Researcher: How does the starting design sit on its target, an RNA-binding protein from Thermoprotei?

Target: MGGYVLMSIKPGFAEEILSGLKKYELRSFIGGIGSGDLVVLYASSPLKAIVGKFVAGRSWTTSFSDAVRLVREGVLEGVTKRDLEFMAGRKRRLLVIEVLNPARFPRPVSLSEVRRHVPGFRPPMSYYKVRGGLR

Starting binder: MKELFKVMEEMLEELDELVEKAKKKGSSSSISSISEEFVLAFALPFILIKASSDDDEESVRYYREIKKPYEEVMKKYRRIVEEEEEEEEEEEE

In silico complex, binder last:
């Protein structure tokens, strides 16, 4: 069974994913994301809300220089120089995640609404896997 | 949507089992085994299904089918948390 991932993302980047323009997402690697994982998008300030989801396809780690090359070659469709600038100077290797089946939720789910169910909830710094189907 | 509903069903069964185990072992040590990550794992699918229930009749049916089971499990969980908070206050007082 696939798990699911909660991912914090700036609203503008979320829009690129949910509109279908961005076919890959880049992150500093802090843990694997498996093919088939449901990635739930939390849009950070000023929205502070869960706005949509995608299904992770292929994912792999790479160096920043390789990521730049892949963007230049058009392999990472929808990843721009702006995305690379955001990732520049990071010490960790990059995680590349293929974005499949992006979808908006009919209405955003606010941070306050999530906290009514889980009072201690904190959005991830970047992303974390939420244990699904665990014993 | 169907995928979220299936995830929700599986997680409700798992969390209900964990909550029942916690009740048998005692409140304070057992609540630590039911982490906020576990609670989030089943609460988030419910929240998303509820948020999507205005979208079509299938989503409304999914919401109606899981609402009562979800609320029953959350009620059990909150009661355990409340008992733990009461014990901590008594120890500090």
């Amino acid at each position: 069974m696939g798990g699911y991932v909660l991912m914090s993302i700036k609203p503008g980047f979320a829009e690129e994913i949910l509109s279908g323009l961005k076919k890959y997402e880049l992150r500093s690697f802090i843990g694997g994301i498996g093919s088939g994982d449901l990635v739930v998008l939390y849009a950070s300030s000023p929205l502070k809300a869960i706005v949509g989801k995608f299904v992770a396809g292929r994912s792999w780690t790479t160096s920043f220089s390789d990521a730049v090359r892949l963007v230049r070659e058009g392999v990472l469709e929808g990843v721009t120089k702006r995305d690379l600038e955001f990732m520049a100077g990071r010490k960790r290797r990059l995680l590349v995640i293929e974005v499949l089946n992006p979808a908006r939720f009919p209405r955003p789910v606010s941070l306050s609404e999530v906290r009514r169910h889980v009072p201690g909830f904190r959005p991830p710094m970047s992303y974390y896997k939420v244990r699904g189907g665990l014993r | 949507m169907k995928e979220l509903f299936k995830v929700m069903e599986e997680m409700l069964e798992e969390l209900d089992e964990l909550v029942e185990k916690a009740k048998k072992k005692g409140s304070s040590s057992s609540i630590s085994s039911i982490s906020e990550e576990f609670v989030l794992a089943f609460a988030l699918p419910f929240i998303l299904i509820k948020a999507s229930s205005d979208d079509d009749e299938e989503s409304v049916r999914y919401y109606r089918e899981i609402k009562k089971p979800y609320e029953e499990v959350m009620k059990k969980y909150r009661r355990i948390v409340e008992e733990e908070e009461e014990e901590e206050e008594e120890e500090e007082e």

Modeller: All structures and outcomes here are computed, not measured. The 93-residue binder lays its third helix across a largely hydrophobic target surface that includes Tyr4, Ile50, Phe105, Val109 and Val130. Its first helix lies near the target's chain ends, and its fourth reaches target His117.

Researcher: Take L4V, E36Q, A41E and D55E. Binder Leu4, Ala41 and Asp55 rest on target Leu38, Val130 and Pro106 respectively, while Glu36 grazes Val118 and Gly120. Is this a better binder?

Modeller: No, it is predicted to be poorer. Binder Glu41 reaches target Arg131, but the pose shifts, Glu55 lets go of Pro106, and binder Leu40 loses its backbone hydrogen bond to target Tyr4. A charge beside hydrophobic Val130 may be costly.

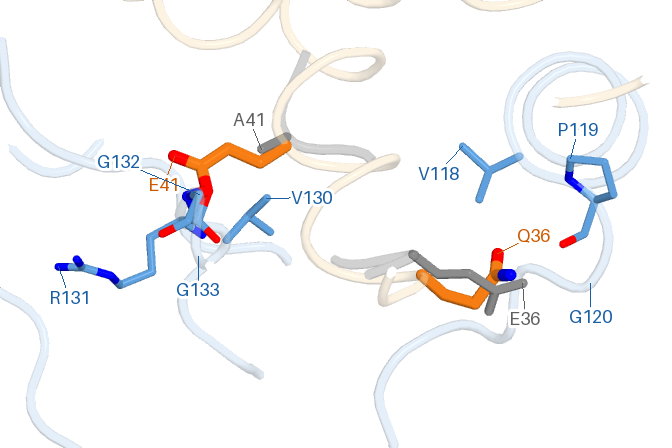
A41E and E36Q near target Val118, Val130 and Arg131, with old side chains gray, new ones orange and target residues blue. Here and below, any dashes link polar atoms that lie close in one sampled model; the text follows the consensus of the predictions, so the two can differ.

Researcher: Any benefit from E10T, E14W, F38Y and A51Y? The original residues touch target Met1, Leu134, Arg131 and Arg107, in that order.

Modeller: None; they are a predicted liability. No reliable pose emerges, so the contacts cannot identify a cause.

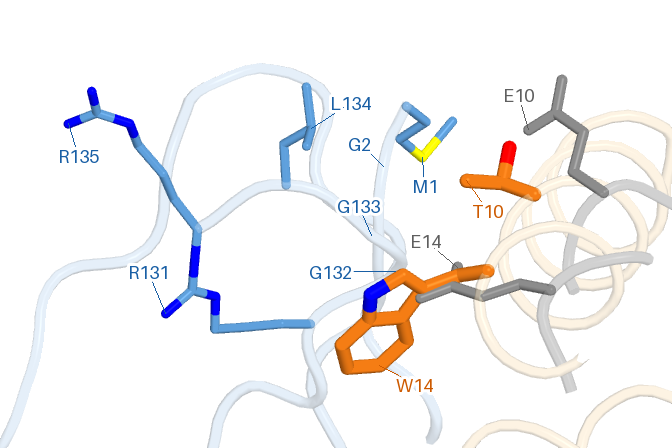
E14W and E10T near target Met1, Gly2 and Leu134.

Researcher: Consider L18F and D54E. Binder Leu18 has no lasting contact, and Asp54 brushes target Arg107. Do they raise, lower or preserve binding?

Modeller: They preserve predicted binding. Phe18 meets target Leu134 and the longer Glu54 forms a salt bridge with Arg107, without a clear gain. We keep the starting design.

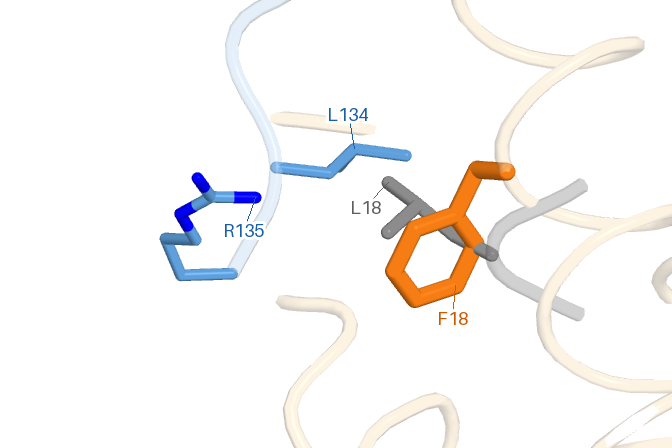
L18F beside target Leu134 and Arg135.

Researcher: Is a design with A41Y and K50E stronger? Binder Ala41 sits on target Val130, and Lys50 has no steady partner.

Modeller: No, it is predicted to be far weaker, with no dependable pose. Tyrosine may be too large there, though the charge reversal could also matter.

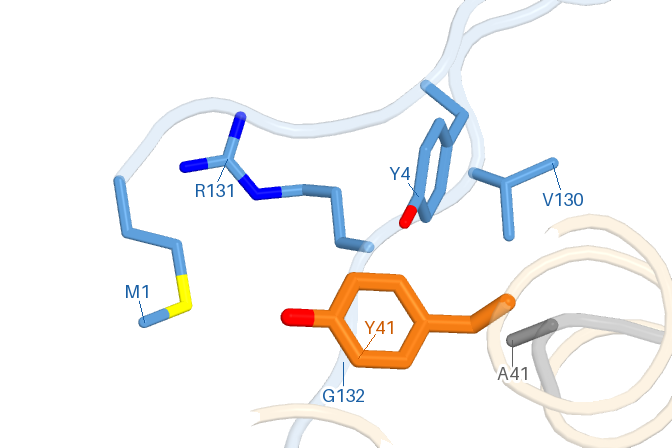
A41Y near target Tyr4, Val130 and Arg131.

Researcher: Do L4Q, E14R, E36D and L44N make a better binder? Binder Leu4 touches target Leu38, Glu14 hydrogen-bonds to Leu134's backbone, Glu36 skims Val118, and Leu44 lies against Tyr4 and Ile50.

Modeller: No, a much poorer one in the prediction, and its placement is uncertain. Both leucines become polar amides, which probably suit those greasy surfaces badly.

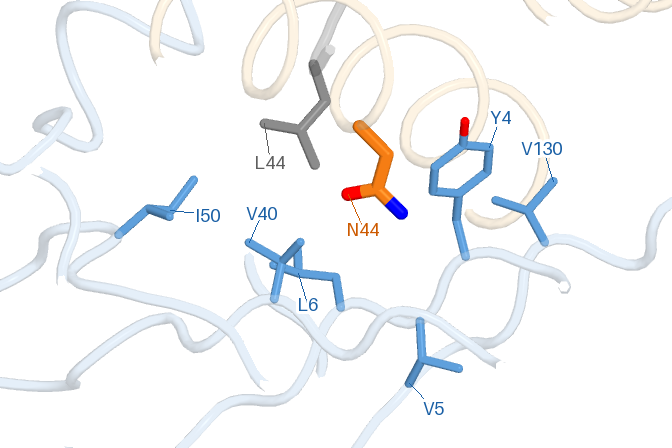
L44N near target Tyr4, Leu6 and Ile50.

Researcher: Any benefit from L4W and D55F, replacing the residues on target Leu38 and Pro106?

Modeller: No predicted benefit, no harm. Binder Trp4 only grazes target Leu134, and Phe55 finds no partner. Neither original contact seems essential, and the starting design stays.

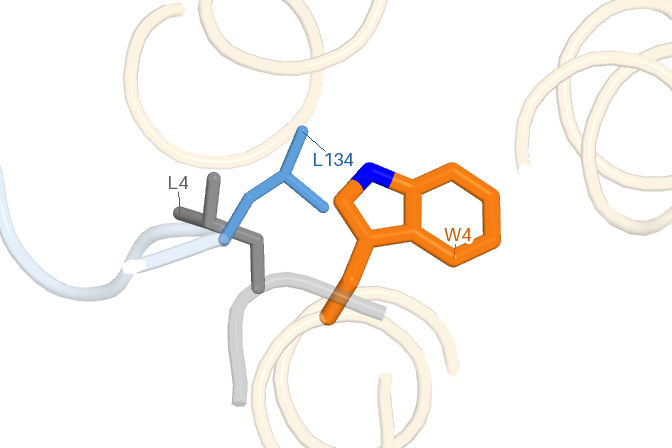
L4W near target Leu134, with the old binder laid onto the new pose.

Researcher: Consider E37D, F38Y, A41H and F46Y, all in the third helix. Binder Glu37 brushes target Val130, Phe38 touches Arg131, Ala41 touches Val130, and Phe46 touches His117. What happens to binding?

Modeller: Predicted binding rises greatly, making this the best design so far. The pose shifts. Binder His41 nestles against target Phe121, Tyr128 and Val130, and its backbone hydrogen-bonds to Tyr4 in place of Leu40's. Binder Tyr38 spreads over target Val130, Arg131 and Gly132, while Asp37 and Tyr46 make no steady contact. Histidine's compact ring may fill room that alanine leaves empty, but no change is isolated, and F38Y also appears in an earlier, poorer design. All four carry forward.

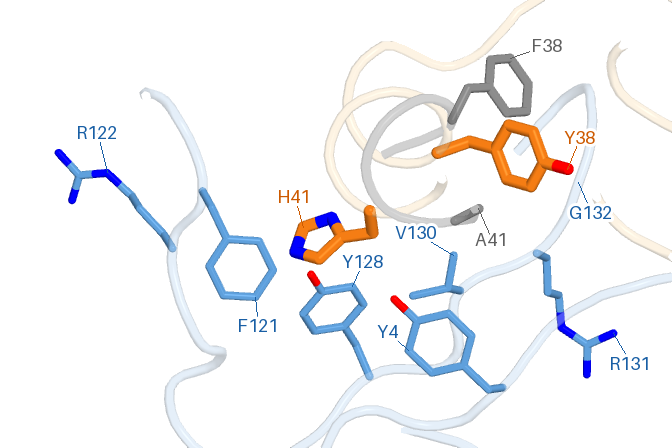
A41H and F38Y near target Tyr4, Phe121, Tyr128, Val130 and Arg131.

Researcher: Is it stronger with E14Q, S30V, S33R and S52T? Binder Glu14 now touches target Gly132, Ser30 is free, Ser33 skims Gly133 and Leu134, and Ser52 rests on Pro106.

Modeller: No, it is expected to be much weaker, and no trustworthy pose appears. Arginine might crowd the target's tail, but that is a guess.

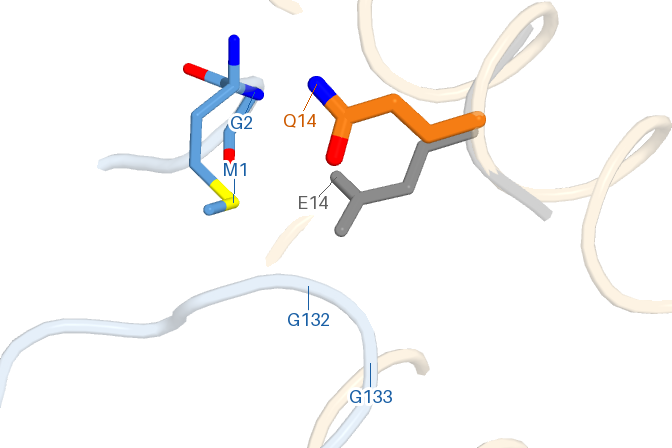
E14Q near target Gly2 and Gly132, with the variant laid onto the earlier pose.

Researcher: Do L18F and D55Y make a better binder than the best design so far? Binder Leu18 lightly touches target Gly133, and Asp55 grazes Pro106 and Arg107.

Modeller: No, a poorer one by prediction. Phe18 reaches target Leu134 and Tyr55 covers Pro106 and Arg107, but binder Asp54 loses the salt bridge it makes with Arg107 in the best design so far. That loss may outweigh the added packing.

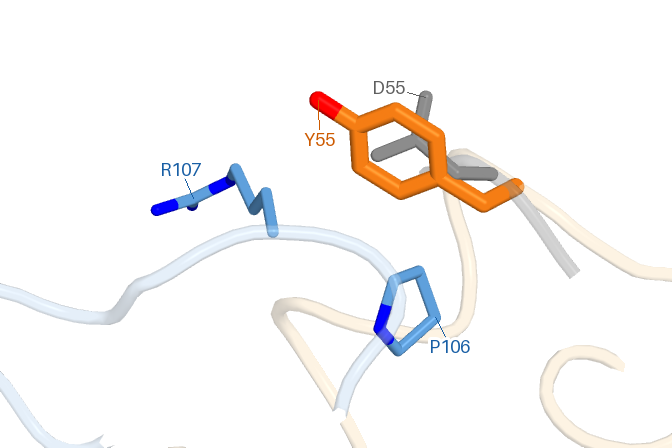
D55Y beside target Pro106 and Arg107.

Researcher: Any benefit from E10I, L44Q, L48R and D55A? Binder Glu10 and Asp55 make only glancing contacts. Leu44 sits among target Tyr4, Leu6, Ile50, Val114 and Phe121, and Leu48 against Ile50, Phe105 and Val109.

Modeller: None; they are a large predicted liability, leaving the pose unresolved. An amide and a charge would probably give up favorable contacts with water and find few partners in this hydrophobic patch.

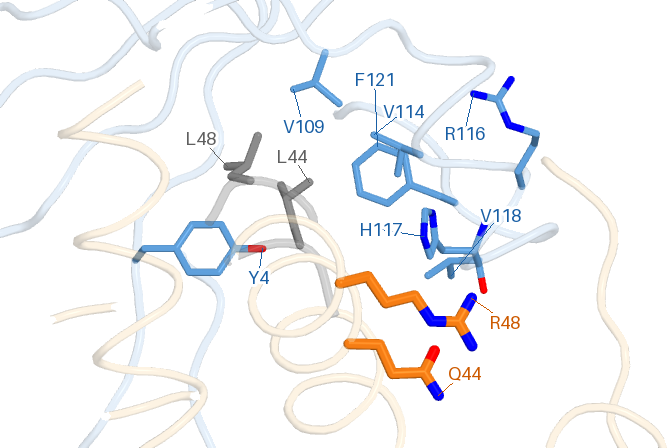
L44Q and L48R near target Tyr4, Val109, Val114 and Phe121, with the variant laid onto the earlier pose.

Researcher: Consider E14D and D56Y. Binder Glu14 lies on target Gly132, and Asp56, in a loop, on Pro106. Which way does binding go?

Modeller: The model lowers it sharply. Asp14 hydrogen-bonds to target Gly2's backbone instead, and Tyr56 only skims Pro106. Aspartate's shorter reach and weaker helix preference may contribute, but the contacts hardly explain so large a drop.

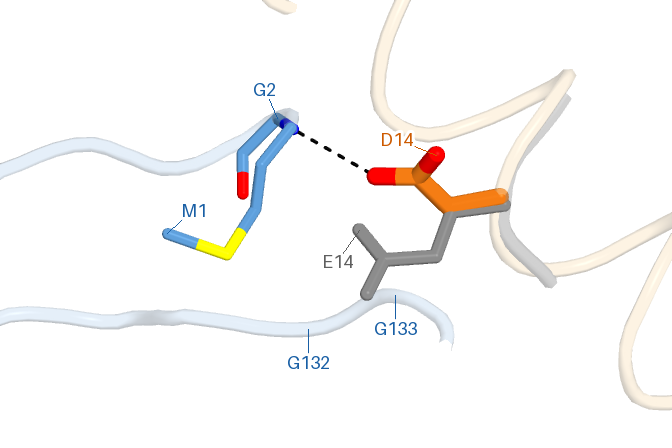
E14D near target Gly2 and Gly132.

Researcher: Is a design with E3D, M11E, H41M and L44R stronger? Binder Glu3 pairs with target Lys53, Met11 covers Gly2, Gly3 and Tyr4, and His41 and Leu44 flank Phe121.

Modeller: No, far weaker in the prediction, with no convincing pose. Two charges land on nonpolar contacts and the histidine ring disappears. Any of these could hurt, though every polar replacement for binder Leu44 has accompanied a steep fall.

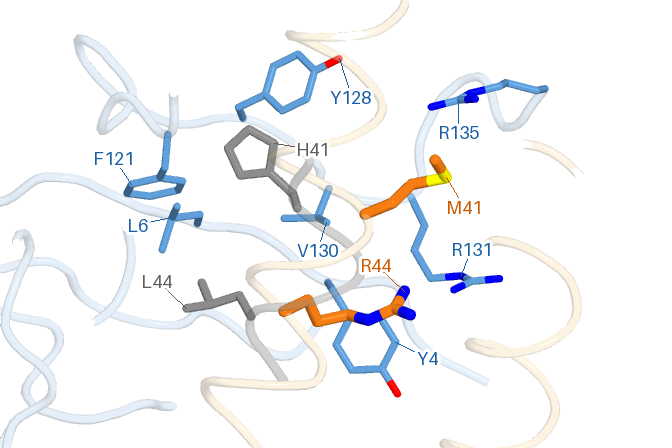
L44R and H41M near target Tyr4, Leu6, Phe121 and Tyr128.

Researcher: Do L48I and E72K make a better binder? Binder Leu48 touches target Ile50, Phe105 and Val109, while Glu72, in the fourth helix, has no target partner.

Modeller: Yes, it is predicted to be better, and becomes the best design so far, keeping both changes. Ile48 retains target Ile50 and Phe105 but leaves Val109. Binder Ala51 gains a backbone hydrogen bond to target Arg107, and binder Met1 reaches Pro106. Isoleucine preserves the hydrophobic character, and its shape may let the helix settle better. Lys72 makes no steady contact but could help indirectly.

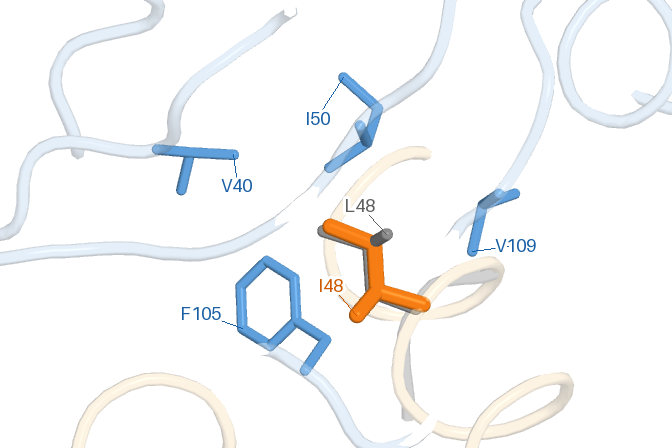
L48I near target Ile50, Phe105 and Val109.

Researcher: Any benefit from M11L, S33K, I34V and D54S? Binder Met11 covers target Gly2 through Tyr4, Ser33 shares a backbone hydrogen bond with Arg135, Ile34 brushes Gly133 and Arg135, and Asp54 pairs with Arg107.

Modeller: None; the predicted penalty is large. Leu11 and Val34 lose contact, Lys33 only grazes target Leu134, and neutral Ser54 cannot keep the salt bridge. Binder Val7 also leaves target Tyr4. Several anchors seem to loosen together.

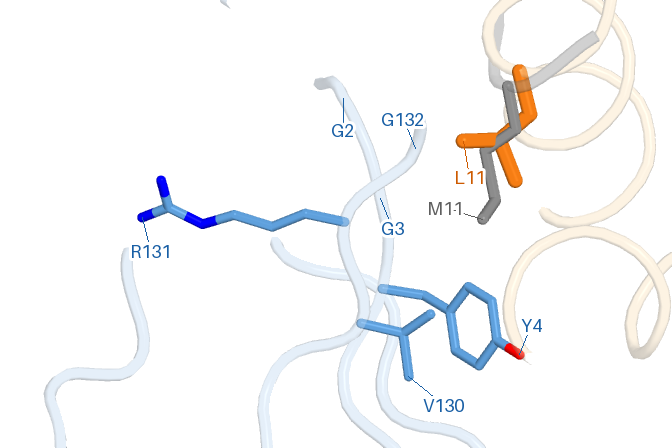
M11L near target Gly2, Gly3 and Tyr4.

Researcher: Consider S33K with I47F. Binder Ser33 holds target Arg135 by the backbone, and Ile47 lies on Val114 and His117. Is binding raised, lowered or preserved?

Modeller: It is predicted to fall a long way. Phe47 adds target Val109, but the pose shifts, Lys33 makes no steady contact, and binder Met1 and Glu3 lose their partners. The ring may displace the helix. Alternatively, positive charge at binder position 33 may sit badly near target Arg135, which would fit all the lysine and arginine designs there.

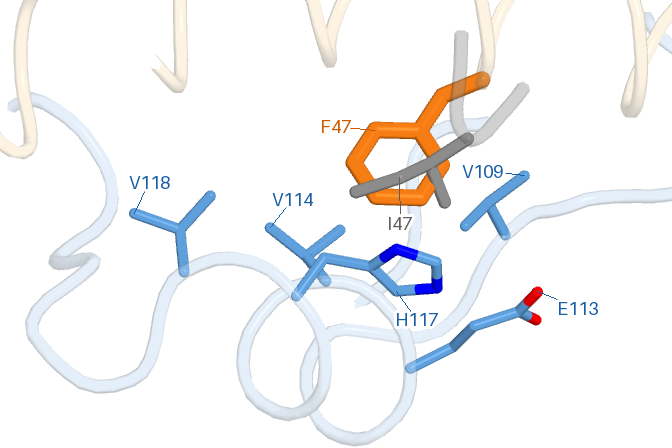
I47F near target Val109, Val114 and His117.

Researcher: Is a design with R64K and R78F stronger? Both arginines are in the binder's fourth helix, without steady target contacts.

Modeller: No, it is predicted to be weaker. Neither replacement engages the target, and the contacts leave this unexplained.

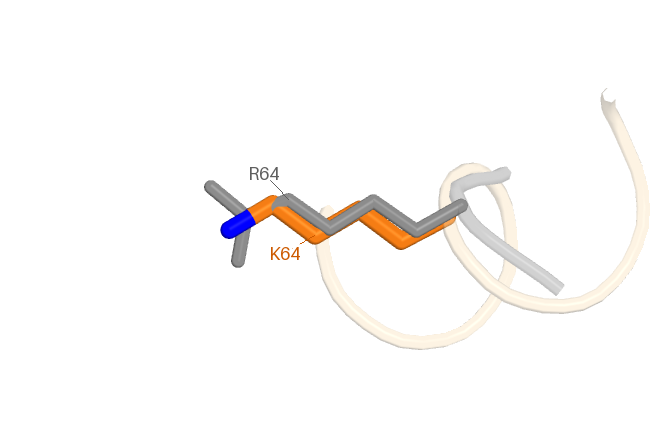
R64K, with no target residue close enough to be drawn.

Researcher: Which design is best overall?

Modeller: The one carrying E37D, F38Y, A41H, F46Y, L48I and E72K. Its modelled interface is confident, and it is predicted to bind far better than the start.

Final binder: MKELFKVMEEMLEELDELVEKAKKKGSSSSISSISEDYVLHFALPYIIIKASSDDDEESVRYYREIKKPYEKVMKKYRRIVEEEEEEEEEEEE

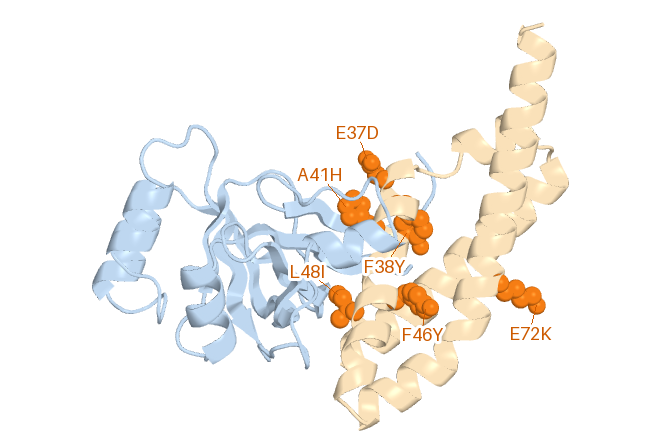
The final complex, with the target pale blue, the binder pale orange and side chains that differ from the start as orange spheres.

Researcher: What does this target want from a binder?

Modeller: The predictions favor a hydrophobic face on the third helix: binder Leu44 among target Tyr4, Leu6, Ile50, Val114 and Phe121, Ile47 on Val114 and His117, and Ile48 on Ile50 and Phe105. Beside these, they favor binder His41 against target Phe121, Tyr128 and Val130, together with Tyr38 along Val130 through Gly133.

Around that center, they favor binder Met11 over target Gly2 through Tyr4, Glu14 near Gly2, a small Ser33 beside Arg135, and the acids Glu3 and Asp54 opposite Lys53 and Arg107.

They disfavor designs with polar or charged side chains at binder position 44, arginine at 48, positive charge at 33, or glutamate, tyrosine or methionine at 41. Designs adding aromatic bulk at 4, 18, 47, 55 or 56 show no predicted gain. Because the changes come in groups, each preference for a single position remains an inference.